# Designing a helical minibinder against a Bacteroidota acylphosphatase

The target is an acylphosphatase from Bacteroidota, or possibly one domain of it: MAQRSVHIIVTGRVQGVGYRWFVTQKAADYKITGWVRNLPDQNIEIVAHGTKPDMEVFIDWVKIGPTRARVLSVSVSDFVTESIPDSFSVR

The starting design is an 89-residue minibinder: QEEEDDDDDDEENIRILELLLNIIEKELIRDVKVPERLARQIVRELRSSPEFQELREAIRRGDYSGIYRAAKRLYRAALEILRRRLRRQ

Folding the sequences together gives this model.
């Protein structure tokens, strides 16, 4: 089973619009573990772990965002880790 | 050359539409195990469907609940195209 671990930065009108809840729901839908948090610079930060096919769909949903969001850019960086959490949380 | 923020709505509508089509294609491959070439063919056929026109219109109107419903109908249409193709083999 091919795993991906990604670090994601979301920019735009993305705080105060239900973004973290949206990400949590999509993470559950696609069996993604990790976490999401608001950054002080108004961006959203996500660390996500999952299989390649699940991750690809999850990232597309991150690019869409919830209805009240306006997503301007999504930066995705793959990284290698041996430590994969078993849940998805808001930080 | 920087882009104007007001032009983002048309670009945003196209971006959302294409992302939803990408999701449908990936769901066919991921969940239903459709080969990639067949999934692309199904999505190409979807572009001429009435369900696709409903989705485009919902996005243009900014009708967010309508977008969600139209996307679900479009996925069901994709599955119907698949079912028809599998029966003809």
């Amino acid at each position: 089973m091919a795993q991906r671990s990604v670090h994601i930065i979301v920019t735009g009108r993305v705080q105060g619009v239900g973004y973290r809840w949206f990400v949590t729901q999509k993470a559950a839908d696609y069996k993604i573990t990790g976490w999401v948090r608001n950054l002080p610079d108004q961006n959203i930060e996500i660390v996500a772990h999952g299989t390649k096919p699940d991750m690809e769909v999850f990232i597309d949903w991150v690019k869409i965002g919830p209805t009240r969001a306006r997503v301007l850019s999504v930066s995705v960086s793959d990284f290698v880790t041996e430590s994969i959490p078993d849940s998805f949380s808001v930080r | 050359q920087e882009e104007e923020d007001d032009d983002d709505d048309d670009e945003e509508n196209i971006r959302i539409l294409e992302l939803l089509l990408n999701i449908i294609e990936k769901e066919l491959i991921r969940d239903v195990k459709v080969p990639e070439r067949l999934a692309r063919q199904i999505v190409r056929e979807l572009r001429s469907s009435p369900e696709f026109q409903e989705l485009r219109e919902a996005i243009r109107r900014g009708d967010y609940s309508g977008i969600y419903r139209a996307a679900k109908r479009l996925y069901r249409a994709a599955l119907e195209i698949l079912r028809r193709r599998l029966r003809r083999q």

The target site is mostly helical, comprising Tyr30, Pro53, Asp54, Glu56, Val57, Asp60, Trp61, Lys63 and Ile64, along with Thr67 in a loop and Arg70 and Val71 in a strand. All structures and binding effects here are computed, and none has been tested experimentally.

Each variant carries substitutions in the binder and is compared with the parent, the best design up to that point.

## 1. p.Arg15Phe

Q: What happens when p.Arg15Phe puts an aromatic ring in the binder's first helix?

A: The variant is a far poorer predicted binder and is set aside. In the parent, Arg15 hydrogen-bonds to the backbone of target Lys63. A phenylalanine side chain cannot make that bond, which may be why the variant has no reliable modelled position on the target.

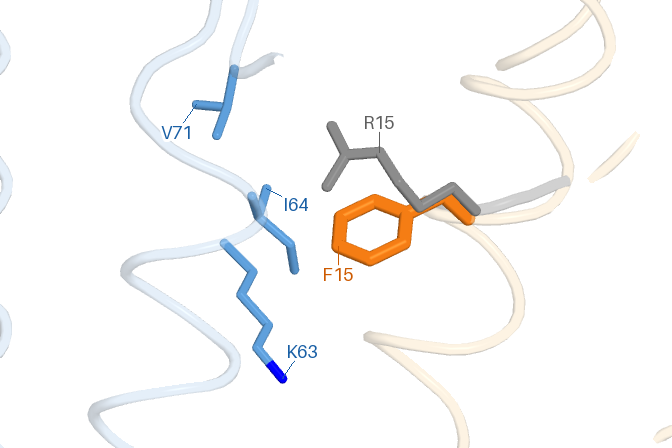
The p.Arg15Phe variant is laid onto the parent's pose, with the old side chain gray, the new one orange and target Lys63, Ile64 and Val71 blue. Here and below, any dashes link polar atoms that lie close in one sampled model; the description keeps to bonds found in a majority of the models.

## 2. p.Ile16Leu

Q: How does the neighboring position respond to p.Ile16Leu, a swap between isomers?

A: It is expected to hurt badly, so isoleucine stays. Binder Ile16 rests against target Ile64, whereas the leucine variant cannot be docked with confidence. Both residues are hydrophobic but they branch at different carbons, so shape may matter, though the contacts do not establish the cause.

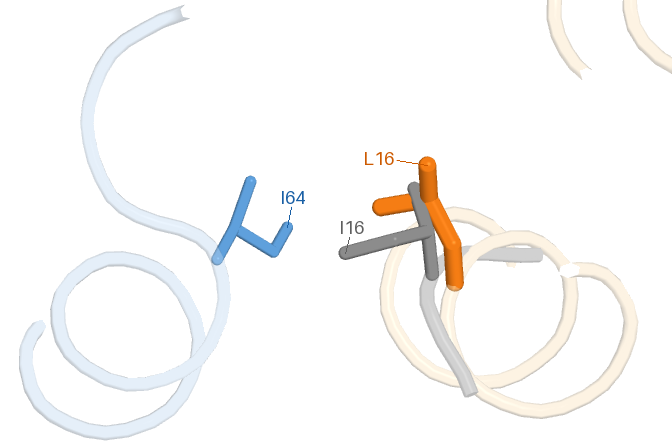
The p.Ile16Leu substitution is shown with target Ile64.

## 3. p.Glu12Asp

Q: What does p.Glu12Asp do by shortening an acidic side chain in the first helix?

A: The modelled interaction gets weaker, and the parent stands. Binder Glu12 lies along target Arg70, which aspartate only grazes. The charge is unchanged, so the likely problem is reach.

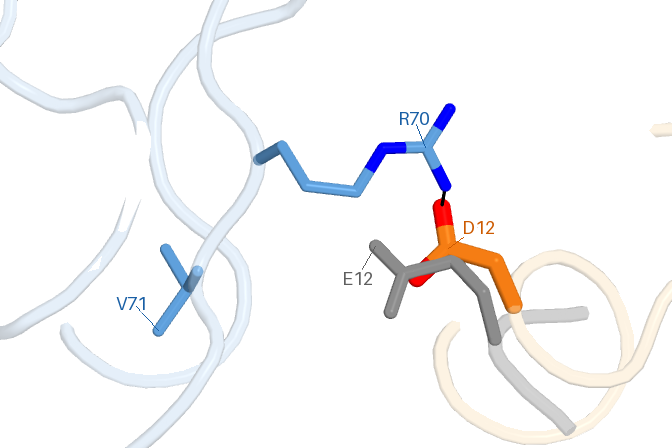
The p.Glu12Asp substitution is shown with target Arg70 and Val71.

## 4. p.Arg15Ile

Q: How does a branched aliphatic residue fare at position 15, in p.Arg15Ile?

A: This is predicted to be very harmful and is dropped. The binding arrangement again becomes uncertain. Like phenylalanine, isoleucine has no side-chain donor to replace arginine's hydrogen bond to the backbone of target Lys63.

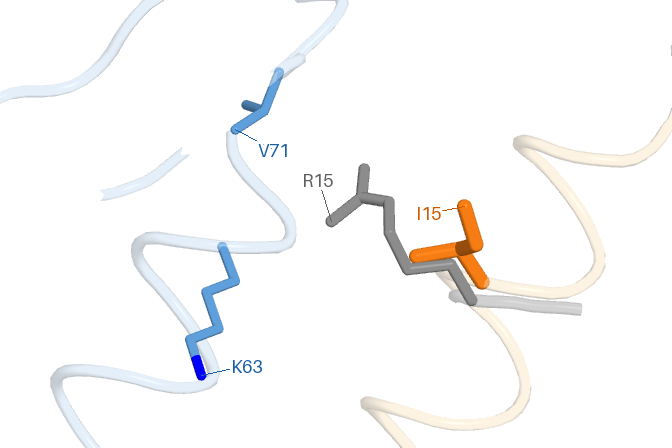
The p.Arg15Ile substitution is shown with target Lys63 and Val71.

## 5. p.Ile16Leu and p.Glu27Ala

Q: What follows when p.Ile16Leu is paired with p.Glu27Ala, farther along the same helix?

A: The pair is far inferior by the computed score, and neither is kept. In the parent, Ile16 touches target Ile64 and Glu27 hydrogen-bonds to target Tyr30, a bond alanine cannot make. No dependable complex emerges, but p.Ile16Leu has that effect alone, so this says little about position 27.

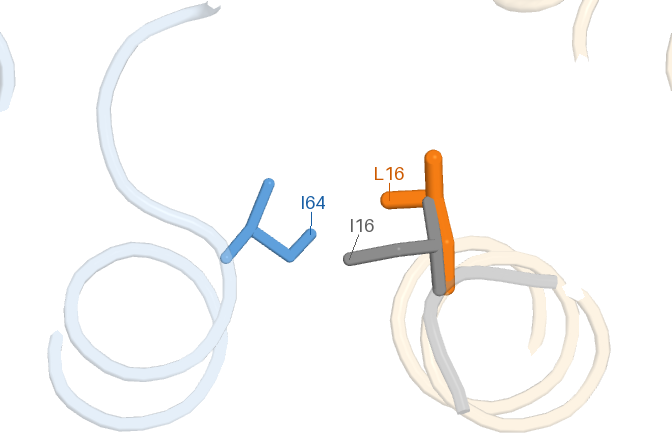
The p.Ile16Leu substitution is shown with target Ile64, with the variant laid onto the parent's pose.

## 6. p.Lys26Glu

Q: What comes of reversing a charge in the first helix with p.Lys26Glu?

A: Predicted binding becomes much weaker, so lysine remains. Binder Lys26 lies against target Glu56 and Val57 and forms a salt bridge with target Asp60. Glutamate would bring a negative charge next to these acids, and repulsion plausibly explains why its placement is unresolved.

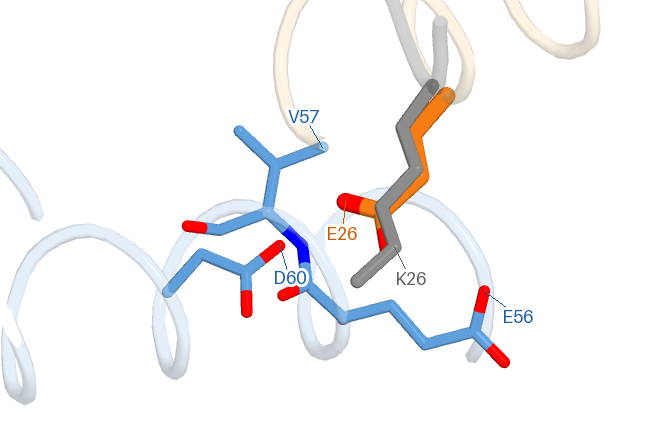
The p.Lys26Glu substitution is shown with target Glu56, Val57 and Asp60.

## 7. p.Leu20Asp

Q: What is the effect of p.Leu20Asp, which puts a small acid in the middle of the first helix?

A: It is expected to hurt severely and is discarded. Binder Leu20 nestles against target Trp61 and Ile64, while the aspartate variant finds no convincing fit. Covering a charge with nonpolar neighbors costs it favorable contact with water, a likely penalty here.

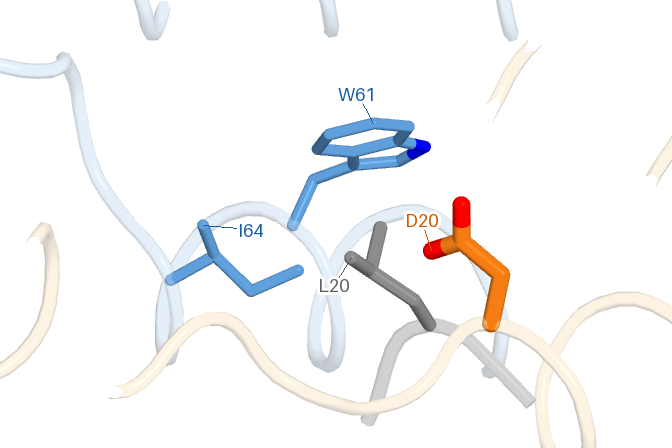
The p.Leu20Asp variant is laid onto the parent's pose beside target Trp61 and Ile64.

## 8. p.Leu19Val and p.Tyr64Phe

Q: How do p.Leu19Val in the first helix and p.Tyr64Phe in the fourth fare together?

A: They make a much poorer predicted binder, and the parent is retained. Binder Leu19 spans target Asp60, Lys63 and Ile64, and binder Tyr64 leans on target Thr67. Valine is shorter than leucine, and phenylalanine lacks tyrosine's hydroxyl. The modelled complex is too uncertain to interpret, and either substitution could be responsible.

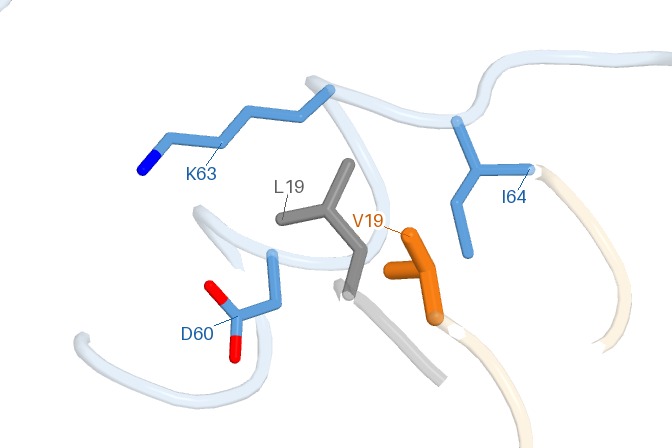
The p.Leu19Val substitution is shown with target Asp60, Lys63 and Ile64.

## 9. p.Arg30His

Q: What does p.Arg30His do toward the end of the first helix?

A: The substitution is predicted to be strongly harmful, so arginine stays. Binder Arg30 lies against target Tyr30 and Pro53 and forms a salt bridge with target Asp54. Histidine is shorter and mostly neutral, so it probably cannot fill both roles, and the variant lacks a trustworthy binding geometry.

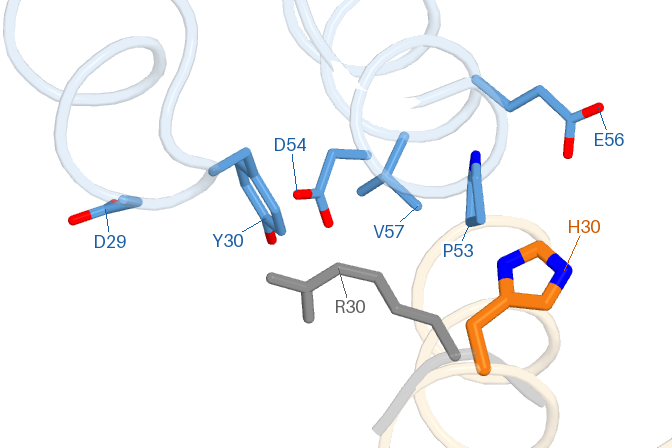
The p.Arg30His substitution is shown with target Tyr30, Pro53, Asp54 and nearby residues.

## 10. p.Tyr64Gln

Q: What happens when p.Tyr64Gln replaces a ring in the fourth helix with a flexible amide?

A: The variant is a better predicted binder and becomes the parent. Like tyrosine, binder Gln64 sits against target Thr67, but it also hydrogen-bonds to it. That polar match may account for the gain, which comes even though binder Ile16 loses contact with target Ile64.

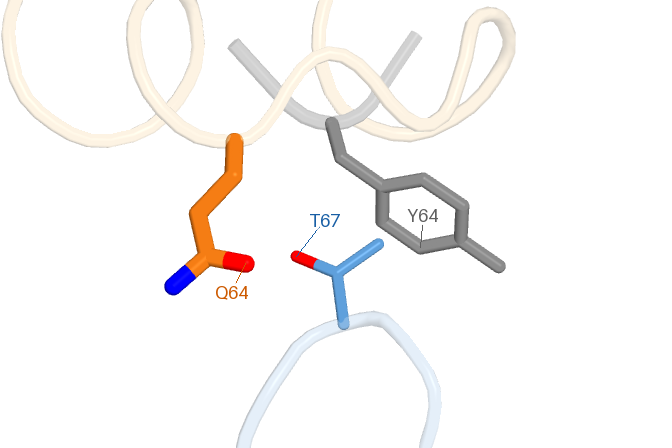
The p.Tyr64Gln substitution is shown with target Thr67.

## 11. p.Lys26Arg

Q: How does p.Lys26Arg, which preserves the positive charge, compare with the new parent?

A: The modelled interaction gets weaker, and lysine is kept. Arginine retains lysine's contacts with target Glu56 and Val57 and its salt bridge to Asp60. It even adds a salt bridge to Glu56, while binder Asn22 gains a hydrogen bond to target Asp60. These contacts do not explain the decline, a reminder that extra polar links need not improve a design.

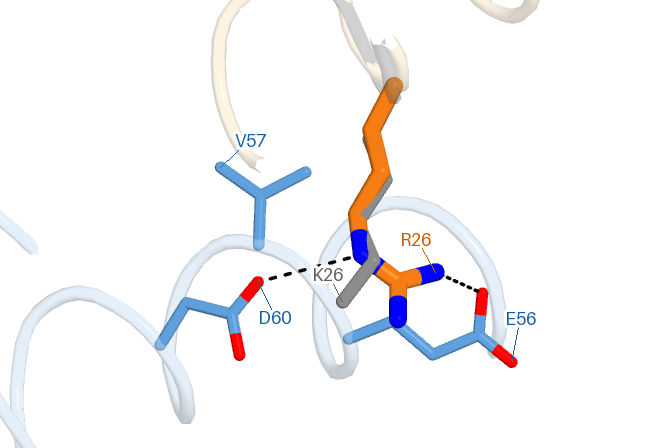
The p.Lys26Arg substitution is shown with target Glu56, Val57 and Asp60.

## 12. p.Ile23Arg

Q: What results from placing a long, charged residue in the first helix with p.Ile23Arg?

A: The result is a far poorer predicted binder, which is not carried forward. Binder Ile23 fits against target Val57, Asp60 and Trp61, whereas the arginine variant has no well-defined placement. Despite the nearby acid, this largely nonpolar spot probably suits a compact hydrophobic residue.

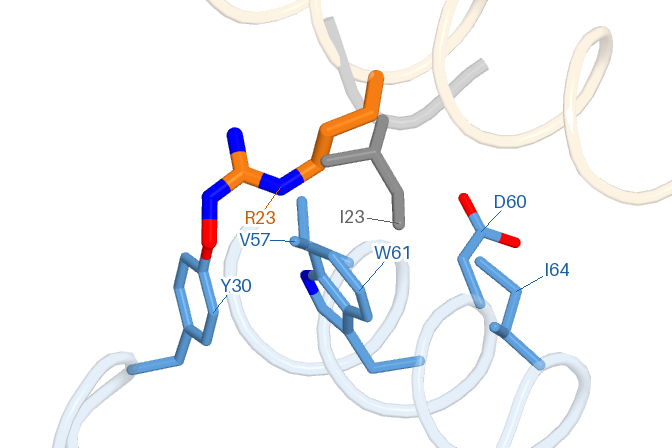
The p.Ile23Arg substitution is shown with target Tyr30, Val57, Asp60, Trp61 and Ile64.

## 13. p.Gln64Met

Q: How does the fourth helix respond to p.Gln64Met, a nonpolar residue of similar length?

A: This is expected to hurt, so glutamine remains. Methionine touches target Pro66 as well as Thr67, but gives up glutamine's hydrogen bond to Thr67. In this parent, the wider nonpolar contact apparently does not make up for the polar one.

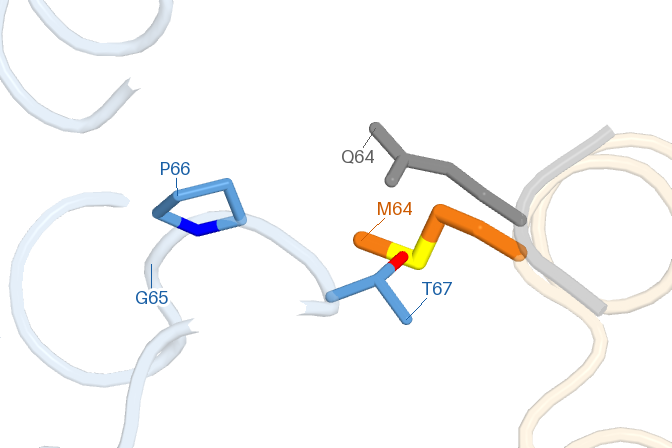
The p.Gln64Met substitution is shown with target Gly65, Pro66 and Thr67.

## 14. p.Leu20Tyr

Q: What does a large aromatic residue do at position 20, in p.Leu20Tyr?

A: It is predicted to be helpful, and the variant becomes the parent. Binder Tyr20 meets target Trp61 and Ile64 just as leucine does, and its ring may cover them more fully. Binder Ile16 also regains contact with target Ile64. Meanwhile, binder Gln64 loses its hydrogen bond to target Thr67, so a design can improve without that bond.

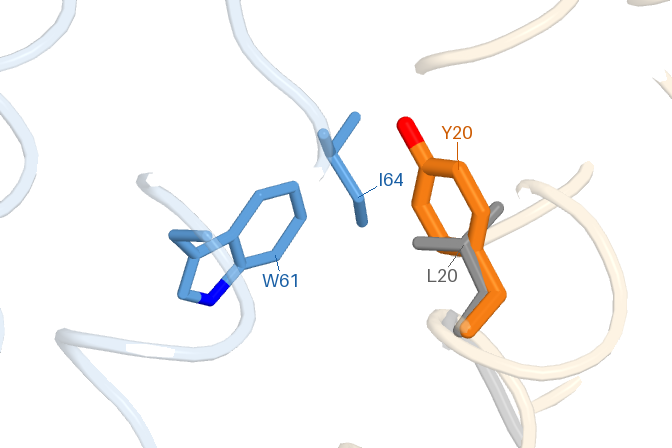
The p.Leu20Tyr substitution is shown with target Trp61 and Ile64.

## 15. p.Arg15Ala

Q: What happens when p.Arg15Ala trims the side chain to a methyl group?

A: The modelled interaction gets far weaker, and arginine is retained. In this parent, Arg15 hydrogen-bonds to the backbone of both target Lys63 and Val71. Alanine keeps no consistent contact, and binder Ile16 slips away from target Ile64. Large and small nonpolar replacements alike fare badly, which points to the lost hydrogen bonding.

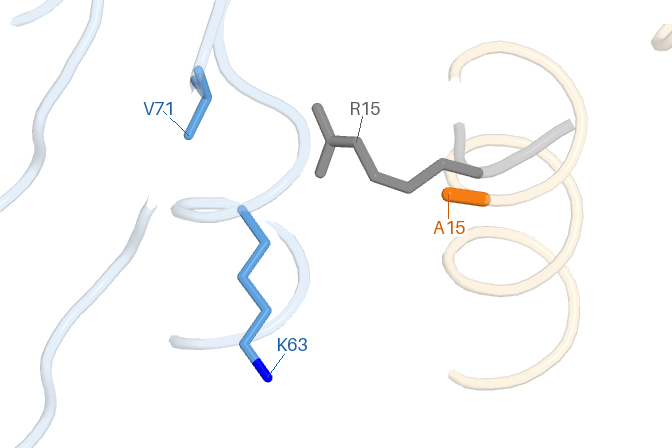
The p.Arg15Ala substitution is shown with target Lys63 and Val71.

## 16. p.Glu27Leu and p.Gly62Leu

Q: What is the combined effect of p.Glu27Leu in the first helix and p.Gly62Leu in a loop?

A: Together they give a better predicted binder, which becomes the parent. Binder position 27 trades a hydrogen bond to target Tyr30 for nonpolar contact with target Val57. Binder Leu62 settles against target Thr67, which glycine only brushes. Added hydrophobic contact is a plausible reason, but neither leucine is tested alone, so neither can take the credit.

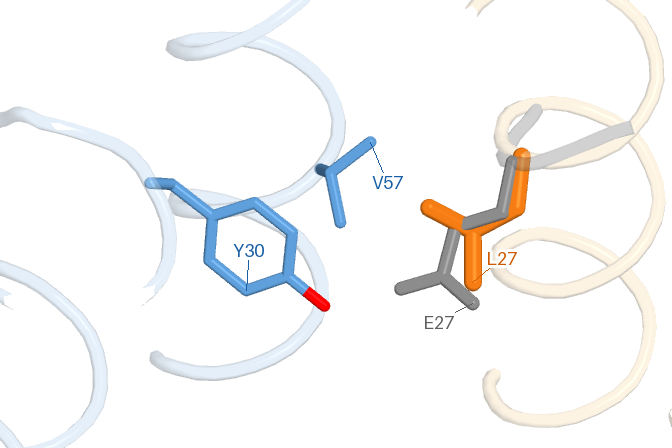
The p.Glu27Leu substitution is shown with target Tyr30 and Val57.

## 17. p.Leu19Gln

Q: How does a polar amide fare in the middle of the first helix, in p.Leu19Gln?

A: It is expected to hurt greatly, so leucine stays. Glutamine still touches target Lys63 and Ile64 but loses leucine's contact with Asp60. Binder Lys26 now lies against target Asp60 instead of Glu56, binder Ile23 leaves target Val57, and binder Glu12 loses the salt bridge it makes to target Arg70 in this parent. Such scattered changes suggest that Leu19 helps seat the whole helix.

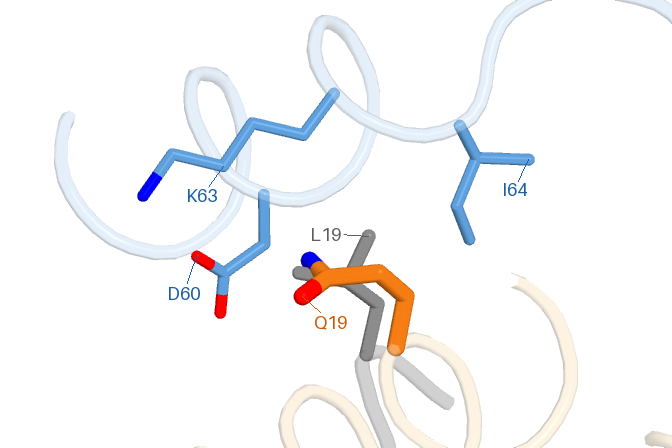
The p.Leu19Gln substitution is shown with target Asp60, Lys63 and Ile64.

## What this target wants from a binder

The best design is variant 16, which carries p.Leu20Tyr, p.Glu27Leu, p.Gly62Leu and p.Tyr64Gln. It is a far better predicted binder than the starting design, and its interface is modelled with confidence.

Its sequence is: QEEEDDDDDDEENIRILELYLNIIEKLLIRDVKVPERLARQIVRELRSSPEFQELREAIRRLDQSGIYRAAKRLYRAALEILRRRLRRQ

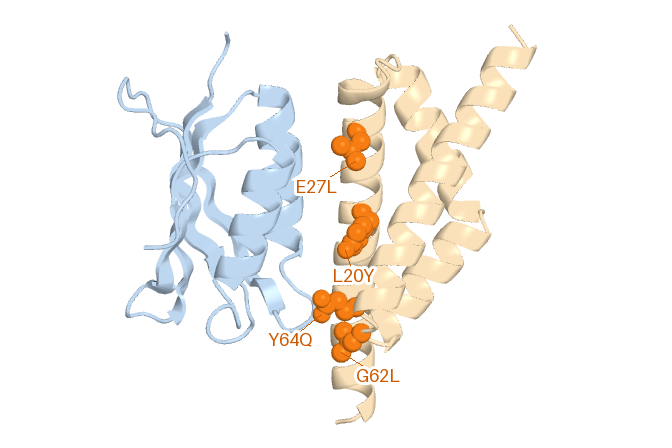
The final complex is shown with the target pale blue, the binder pale orange and the side chains that differ from the start as orange spheres.

The predictions favor a first helix that lays a hydrophobic stripe across target Val57, Trp61 and Ile64 and the adjoining Asp60 and Lys63. On the binder, that means isoleucine at 16 and 23, leucine at 19 and a large ring such as tyrosine at 20.

Around this stripe, they favor long, charged side chains. Binder Arg15 reaches the backbone of target Lys63 and Val71, Glu12 pairs with target Arg70, Lys26 with target Asp60, and Arg30 with target Asp54. Binder Asp9 also forms a salt bridge with target Arg70 but is never varied.

At the edges, binder Leu27 against target Val57 and Leu62 against target Thr67 are favored as a pair. Glutamine is preferred to tyrosine or methionine at binder position 64, although it is no longer among the final design's steady contacts.

The predictions argue against polar or charged replacements within the stripe, nonpolar residues at 15, an acid at 26 and histidine at 30. Even the conservative p.Glu12Asp, p.Ile16Leu and p.Lys26Arg weaken modelled binding, so side-chain length and shape appear to matter alongside charge and polarity.